The target is the MD-2-related lipid-recognition domain-containing protein of Sophophora, with the sequence: MCKFIKLINIILLLYLVKEISTAVEFTNVKCNSWNKTFADFEYCHLKSINRSFKYLSLKVNLYKVPITKVKVNFSLLKRYNGYKPFLYNITVDACKVLRQPKSNLIFGFFYGLFKKHSNMNHTCPYDHDIIVEKLPTSFLNQQITGELKFPHGEYLFHSDWYAYGVNRATVDFYYSLS

The starting design is a helical minibinder of 67 residues: ELEAFKKHMKRLDELAEKYKDKPAGQALIKNIQDNGKKIMKKYGDKAEQVFEDPYENLPFIIYLIEQ

The two are predicted to dock like this:
């Protein structure tokens, strides 16, 4: 009886830990082109199959190829009274960090989330359209919550993309951790 | 009022020393320190009222450095 009660308690504890585990829910994606003669979004959406299954897809048509000079600014914002700067405000040479992703720890982490579902898997030059196709939010949830405990809250991952010194596009990911 | 912020800045100094032999980690820690200083310069004593805990993801930063 003691061993059987202990086993039941262990199983119940594991069930309760599973029920209170942090989860990521992606709530929106927004893509804006600031110069549609340079690049434009053919699509940019988060599609729900049901409450548990969402896919992120976007495609960027590039009209002025080859592209050889790109900087990106990443900002992570957390919602307090409005979205406010949190810790990350990083500008990187996208061509350099695509060549050496470990040279920037924040870029390396987020690129690892998209790489397997993207043809953005090489450094510059870019002479083809950029595609992120059916990135499952369950994969993102596993990667974000598996070994890490982010603070609960609502987040905006903001990125500004500069080609040849001009802001060409913005990509925003909205998500919550509960 | 800003004791939590001062404690976090001290913790960042300790992390910078702990990871002094990791250049990518040093660059990340310096960026966080510089952003923290900008927040203090802009908001002063109101920093906690605007941002509940600007350094609450330090465990994530440590994880990234140790990868």
């Amino acid at each position: 009886m003691c061993k059987f009660i202990k086993l039941i308690n262990i199983i119940l504890l594991l069930y309760l830990v599973k029920e209170i585990s942090t989860a990521v829910e992606f709530t929106n994606v927004k893509c804006n082109s600031w110069n549609k003669t340079f690049a434009d979004f053919e699509y940019c959406h988060l599609k729900s199959i049901n409450r548990s299954f969402k896919y992120l897809s976007l495609k960027v048509n590039l009209y002025k190829v080859p592209i050889t000079k790109v900087k990106v600014n990443f900002s992570l914002l957390k919602r307090y009274n409005g979205y406010k700067p949190f810790l990350y405000n990083i500008t990187v040479d996208a061509c350099k960090v695509l060549r050496q992703p470990k040279s920037n720890l924040i870029f390396g982490f987020f690129y690892g989330l998209f790489k397997k579902h993207s043809n953005m898997n090489h450094t510059c030059p870019y002479d083809h359209d950029i595609i992120v196709e059916k990135l499952p939010t369950s994969f993102l949830n596993q990667q974000i919550t598996g070994e890490l405990k982010f603070p609960h809250g609502e987040y905006l991952f903001h990125s500004d993309w500069y080609a040849y010194g001009v802001n060409r596009a913005t990509v925003d990911f909205y998500y919550s951790l509960s | 009022e800003l004791e939590a912020f001062k404690k976090h800045m001290k913790r960042l100094d300790e992390l910078a020393e702990k990871y002094k032999d990791k250049p990518a980690g040093q660059a990340l820690i310096k960026n966080i320190q510089d952003n923290g200083k900008k927040i203090m310069k802009k908001y002063g004593d109101k920093a906690e009222q605007v941002f509940e805990d600007p350094y609450e993801n330090l465990p994530f930063i440590i994880y990234l450095i140790e990868q």

The site on the target combines a stretch of strand and loop, which includes Tyr80 and runs through Pro85, Phe86 and Leu87 to Ile90, with a helix bearing Leu105, Ile106 and Phe109 and a loop from Leu148 to Pro151. The binder lays its second and third helices against this largely hydrophobic surface. Residues numbered up to 67 below are the binder's, and all higher numbers are the target's. Every structure and every effect on binding is computed, not measured. Each round is compared with the template, the best design up to that point.

Round 1 tests N31I in the second helix, where Asn31 hydrogen-bonds to the target backbone at Asn89 and rests against Ile90. The mutation is predicted to be damaging, and the variant cannot be placed reliably on the target. An isoleucine side chain cannot form that hydrogen bond, which may explain the loss.

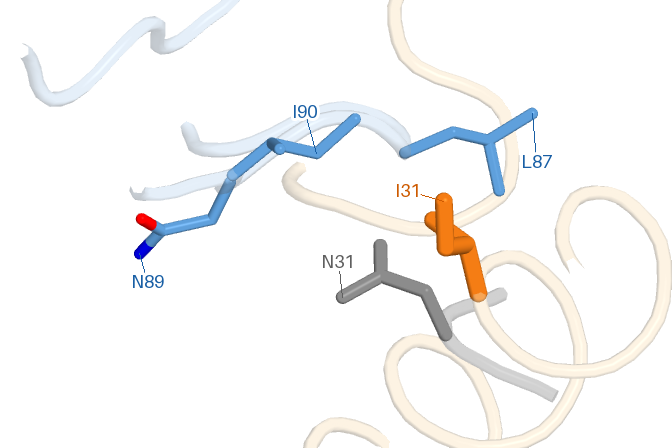
N31I overlaid on the template's pose near target Leu87, Asn89 and Ile90, with the old side chain gray, the new one orange and the target residues blue. In every panel, a dashed line is a polar contact in that particular model; only those that persist from model to model count as bonds in the text.

Round 2 combines P54D+I61Y+Y63F in the third helix. Pro54 grazes target Phe86, Ile61 has no consistent partner, and Tyr63 lies against Glu147 and Leu148. A weaker binder is expected. No dependable complex emerges, and the three effects cannot be separated.

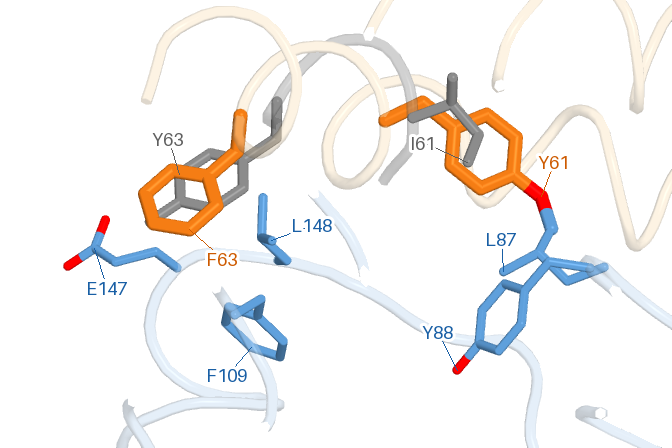
Y63F and I61Y with target Leu87, Tyr88, Phe109, Glu147 and Leu148.

In round 3, G25I adds a branched side chain where the second helix only brushes target Leu105. This is predicted to be damaging. The binding geometry becomes uncertain, though one possibility is that isoleucine needs more room than this position offers.

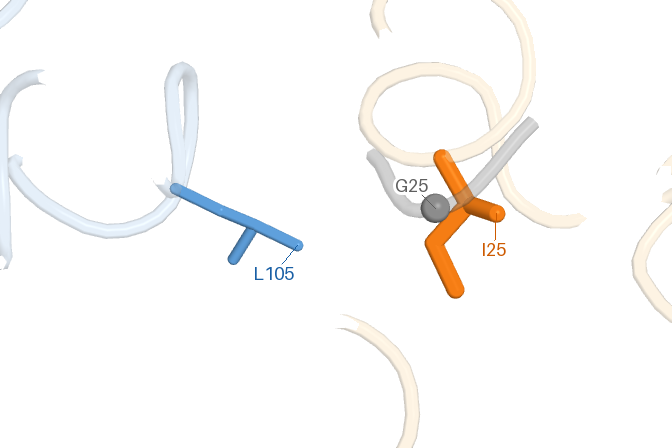
G25I beside target Leu105.

Round 4 introduces E56F at a glutamate lying against target Phe86 and Pro151. The variant is expected to be a weaker binder, so the starting design remains the template. An aromatic ring might seem suited to such neighbours, but without a reliable model of the complex the result is unexplained.

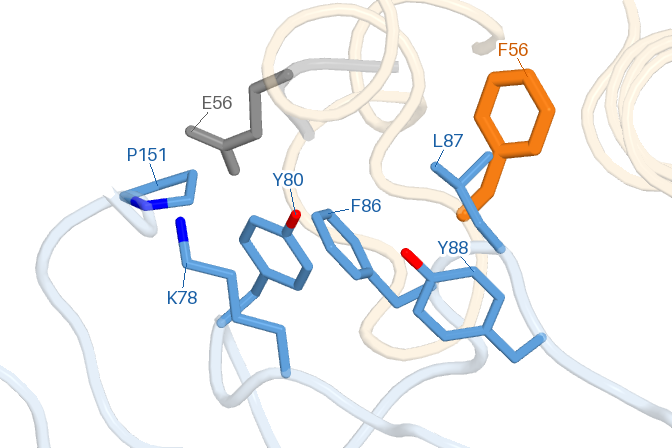
E56F overlaid on the template's pose, with target residues including Tyr80, Phe86 and Pro151.

Round 5 makes the single mutation P54Q, replacing the proline at the edge of target Phe86. It is predicted to be strongly advantageous and enters the template. The binder shifts, giving up the contacts of Phe51 with Pro85 and Glu52 with Tyr80, while Gln54 meets Pro85 and Phe86 and forms a main-chain hydrogen bond with the backbone of Leu87. Proline lacks an amide hydrogen and restricts the chain, so its removal plausibly permits this pairing.

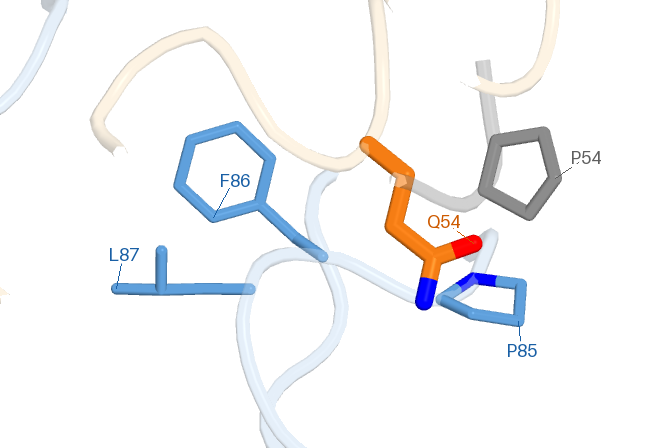
P54Q with target Pro85, Phe86 and Leu87.

Round 6 tests F60L at a ring that sits among target Leu87, Phe109, Leu148 and Phe150. A much weaker binder is expected, and no trustworthy pose is found. Leucine is also hydrophobic, but probably lacks the reach and flat face that suit this partly aromatic patch.

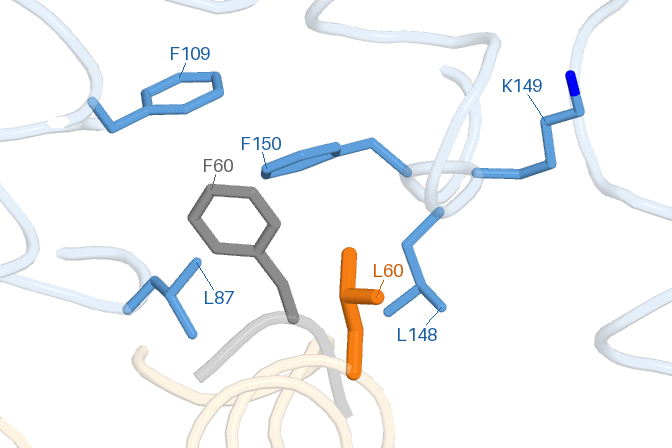
F60L overlaid on the template's pose, near target Leu87, Phe109, Leu148 and Phe150.

Round 7 brings together F5Y+D53E+Q54T. Phe5, in the first helix, has no stable target contact, Asp53 skims Tyr80 and Phe86, and Gln54 engages Pro85, Phe86 and Leu87. The combination is predicted to be highly advantageous, and all three mutations are carried forward. In a shifted pose, Glu53 forms a salt bridge with Lys78 and a hydrogen bond to Tyr80, Thr54 lies against Phe86 and Leu87, and Tyr5 stays off the interface. Asn31 also regains Asn89 and Ile90. The longer reach of glutamate is an attractive explanation, although this round isolates no single mutation.

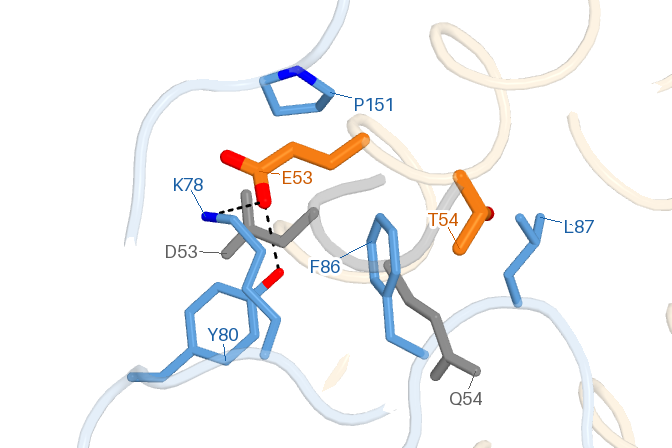
D53E and Q54T, with the old binder laid onto the new pose, near target Lys78, Tyr80, Phe86 and Leu87.

In round 8, I39L exchanges isomers at a second-helix position touching target Pro85. The change is predicted to be tolerated, with no clear gain, and the template keeps Ile39. Leucine still meets Pro85, which suggests that either shape serves, even though Asn35 loses contact with Asn89 and Tyr43 with Pro85.

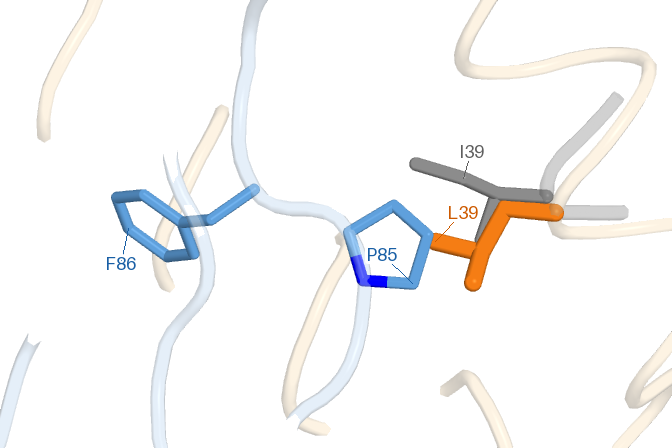
I39L beside target Pro85 and Phe86.

Round 9 applies L28Q to a leucine resting on Leu105 and Ile106 of the target helix. The mutation is predicted to be severely damaging. Gln28 retains only Ile106, while the third helix picks up Tyr88 and its Asn57 leaves Phe86 and Pro151. A polar amide is probably a poor partner for these aliphatic side chains, since burying it costs hydrogen bonds to water.

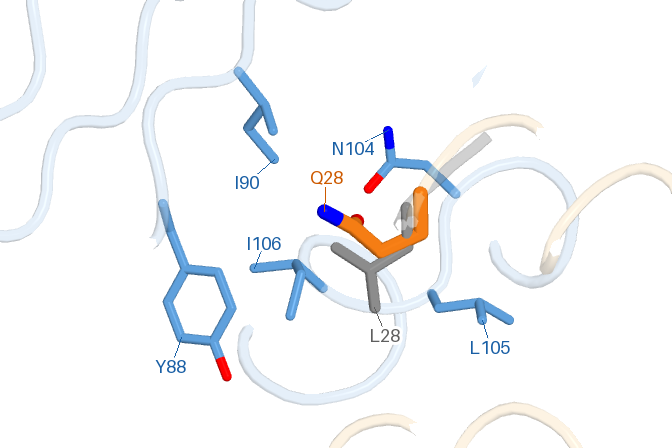
L28Q with target residues including Tyr88, Leu105 and Ile106.

Round 10 tests T54Q, returning glutamine to the position where threonine contacts target Phe86 and Leu87. This variant is expected to be a stronger binder and becomes the template. Gln54 keeps both partners and adds a hydrogen bond to the Leu87 backbone, which the shorter threonine presumably cannot reach. The gain in round 7 therefore probably came from one or both of the other mutations.

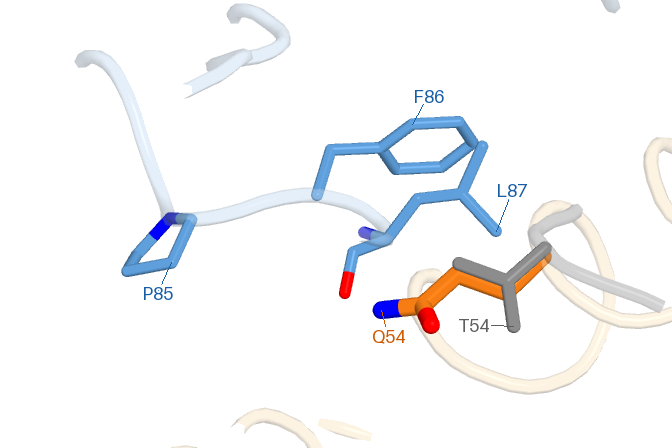
T54Q with target Pro85, Phe86 and Leu87.

Round 11 combines E53Y+F60Q+L64W. Glu53 bonds with target Lys78 and Tyr80, Phe60 contacts Phe109, Leu148 and Phe150, and Leu64 touches Leu105 and Phe109. The result is expected to be a far weaker binder. Tyr53 keeps its neighbours but loses the salt bridge and hydrogen bond, Gln60 reaches only Phe150, and Trp64 trades Leu105 for Tyr88 and Ile106. The bond from Gln54 to Leu87 also disappears. Polar and hydrophobic losses may both contribute, in unknown proportions.

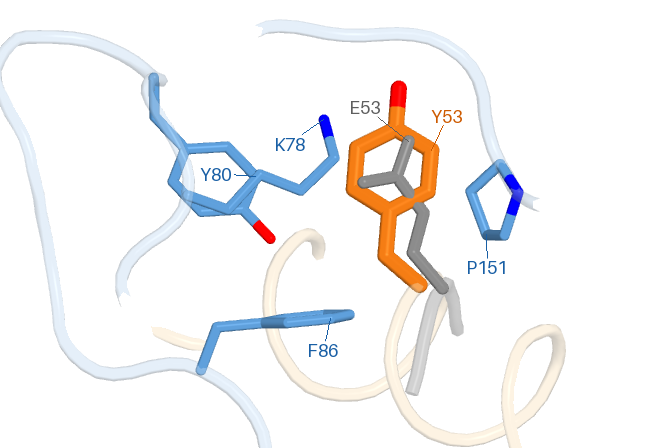
E53Y among target Lys78, Tyr80, Phe86 and Pro151.

In round 12, A24L enlarges an alanine that touches target Leu105. It is predicted to be strongly damaging. Leu24 reaches Leu105, Ile106 and Phe109, but the binder moves, separating Leu28 from Leu105 and Val50 from Tyr80 and breaking the hydrogen bond from Asn35 to the Leu87 backbone. The added bulk appears to gain local contact at the expense of the wider fit.

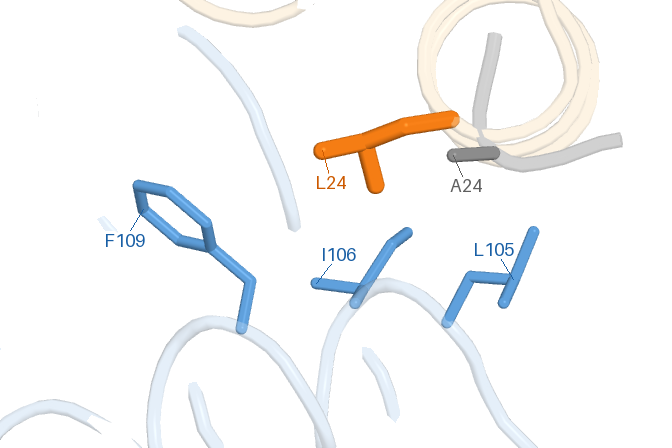
A24L, with the old binder laid onto the new pose, beside target Leu105, Ile106 and Phe109.

Round 13 examines Y5F, removing the hydroxyl from a residue with no persistent target contact. A much weaker binder is expected, so Tyr5 stays. Phe5 is likewise off the interface, yet Ile32 and Asn35 lose Leu87 and Ile39 loses Pro85, while Gln54 and Tyr55 gain contacts along that stretch. Direct contacts at position 5 cannot explain this, but tyrosine may influence how the binder's helices sit together.

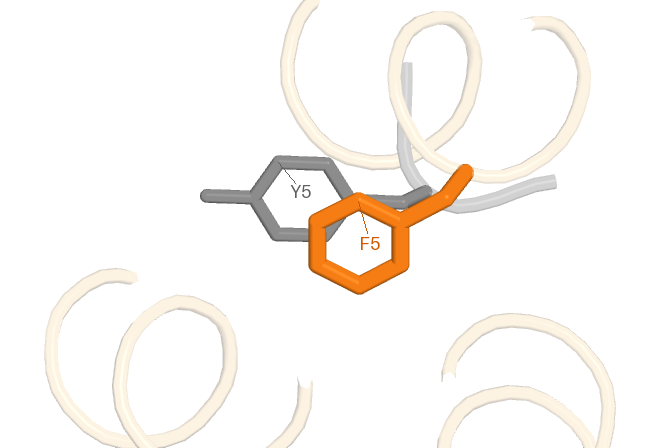
Y5F, with the old binder laid onto the new pose and no target residue near enough to draw.

Round 14 tests F60Y, adding a hydroxyl to the ring that meets target Phe109, Leu148 and Phe150. The mutation is predicted to be tolerated, and the template is unchanged. Tyr60 keeps only Phe150 as a partner. Set beside the leucine result, this suggests that an aromatic ring matters more than its exact contacts.

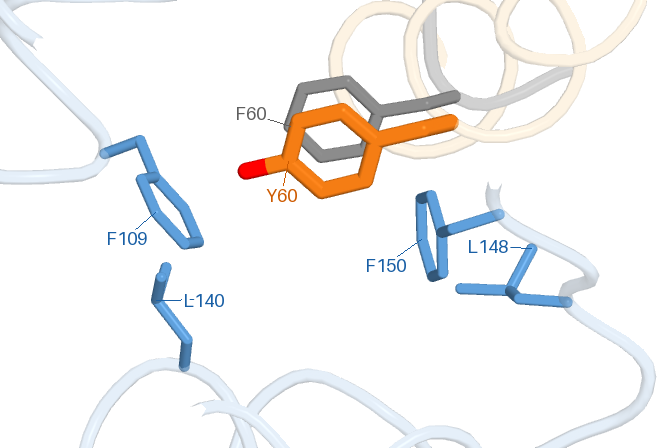
F60Y with target Phe109, Leu140, Leu148 and Phe150.

In round 15, N57A shortens a third-helix residue lying against target Leu87 and Pro151. The change is predicted to be advantageous and is carried forward. Ala57 retains those contacts and adds Phe86 and Phe150. A small, nonpolar, helix-favoring residue probably settles into this hydrophobic patch more easily than an amide.

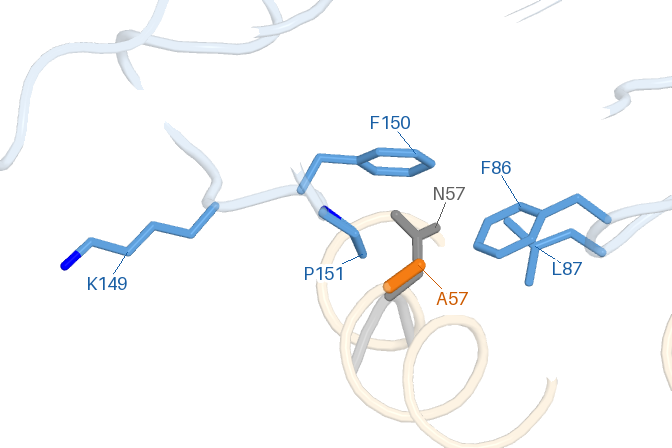
N57A among target Phe86, Leu87, Phe150 and Pro151.

Round 16 applies N35V+E53F+Q54L. Asn35 and Gln54 both hydrogen-bond to the target backbone at Leu87, and Glu53 pairs with Lys78 and Tyr80. Together the mutations are predicted to be severely damaging, and no reliable complex is obtained. None of the new side chains can make those polar bonds, a likely cause that cannot be assigned to any one position.

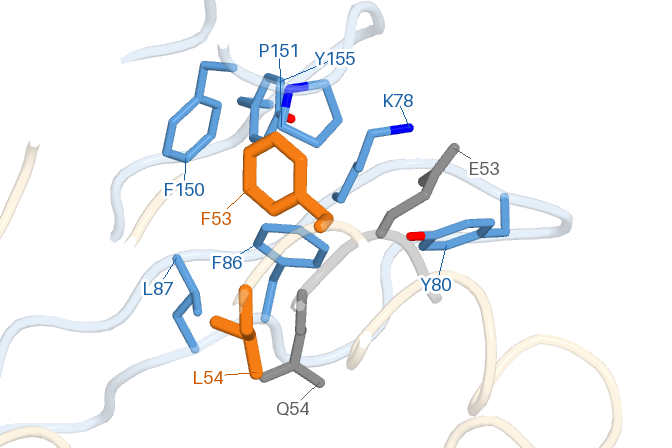
E53F and Q54L overlaid on the template's pose, with target residues including Lys78, Tyr80, Phe86 and Leu87.

The best design is that of round 15, which carries F5Y+D53E+P54Q+N57A, has a confidently modelled interface and is expected to be a far stronger binder than the start: ELEAYKKHMKRLDELAEKYKDKPAGQALIKNIQDNGKKIMKKYGDKAEQVFEEQYEALPFIIYLIEQ

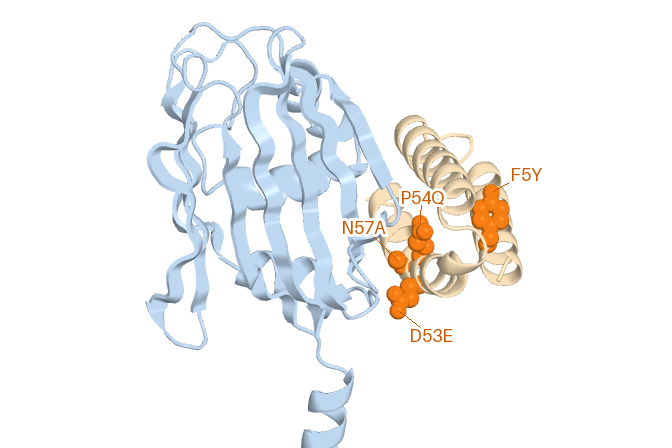
The final complex, with the target pale blue, the binder pale orange and the side chains that differ from the start as orange spheres.

Against this target, the predictions favor closely fitted hydrophobic contacts flanked by specific polar bonds. On the binder, Ala24, Leu28, Leu64 and Ile65 cover the target helix around Leu105, an aromatic residue at 60 faces Phe150, and alanine at 57 fits beside Phe86 and Pro151. Glutamate at 53 engages Lys78 and Tyr80, while the amides of Asn31, Asn35 and Gln54 bond to the target backbone at Asn89 and Leu87. Tyrosine is preferred to phenylalanine at 5 despite lying outside the interface, and position 39 accepts isoleucine or leucine.

The predictions disfavor bulky side chains at 24 and 25, glutamine at 28, proline at 54, phenylalanine at 56 and loss of the ring at 60. They also argue against exchanging the hydrogen-bonding residues for hydrophobic ones, however nonpolar the surrounding target surface appears.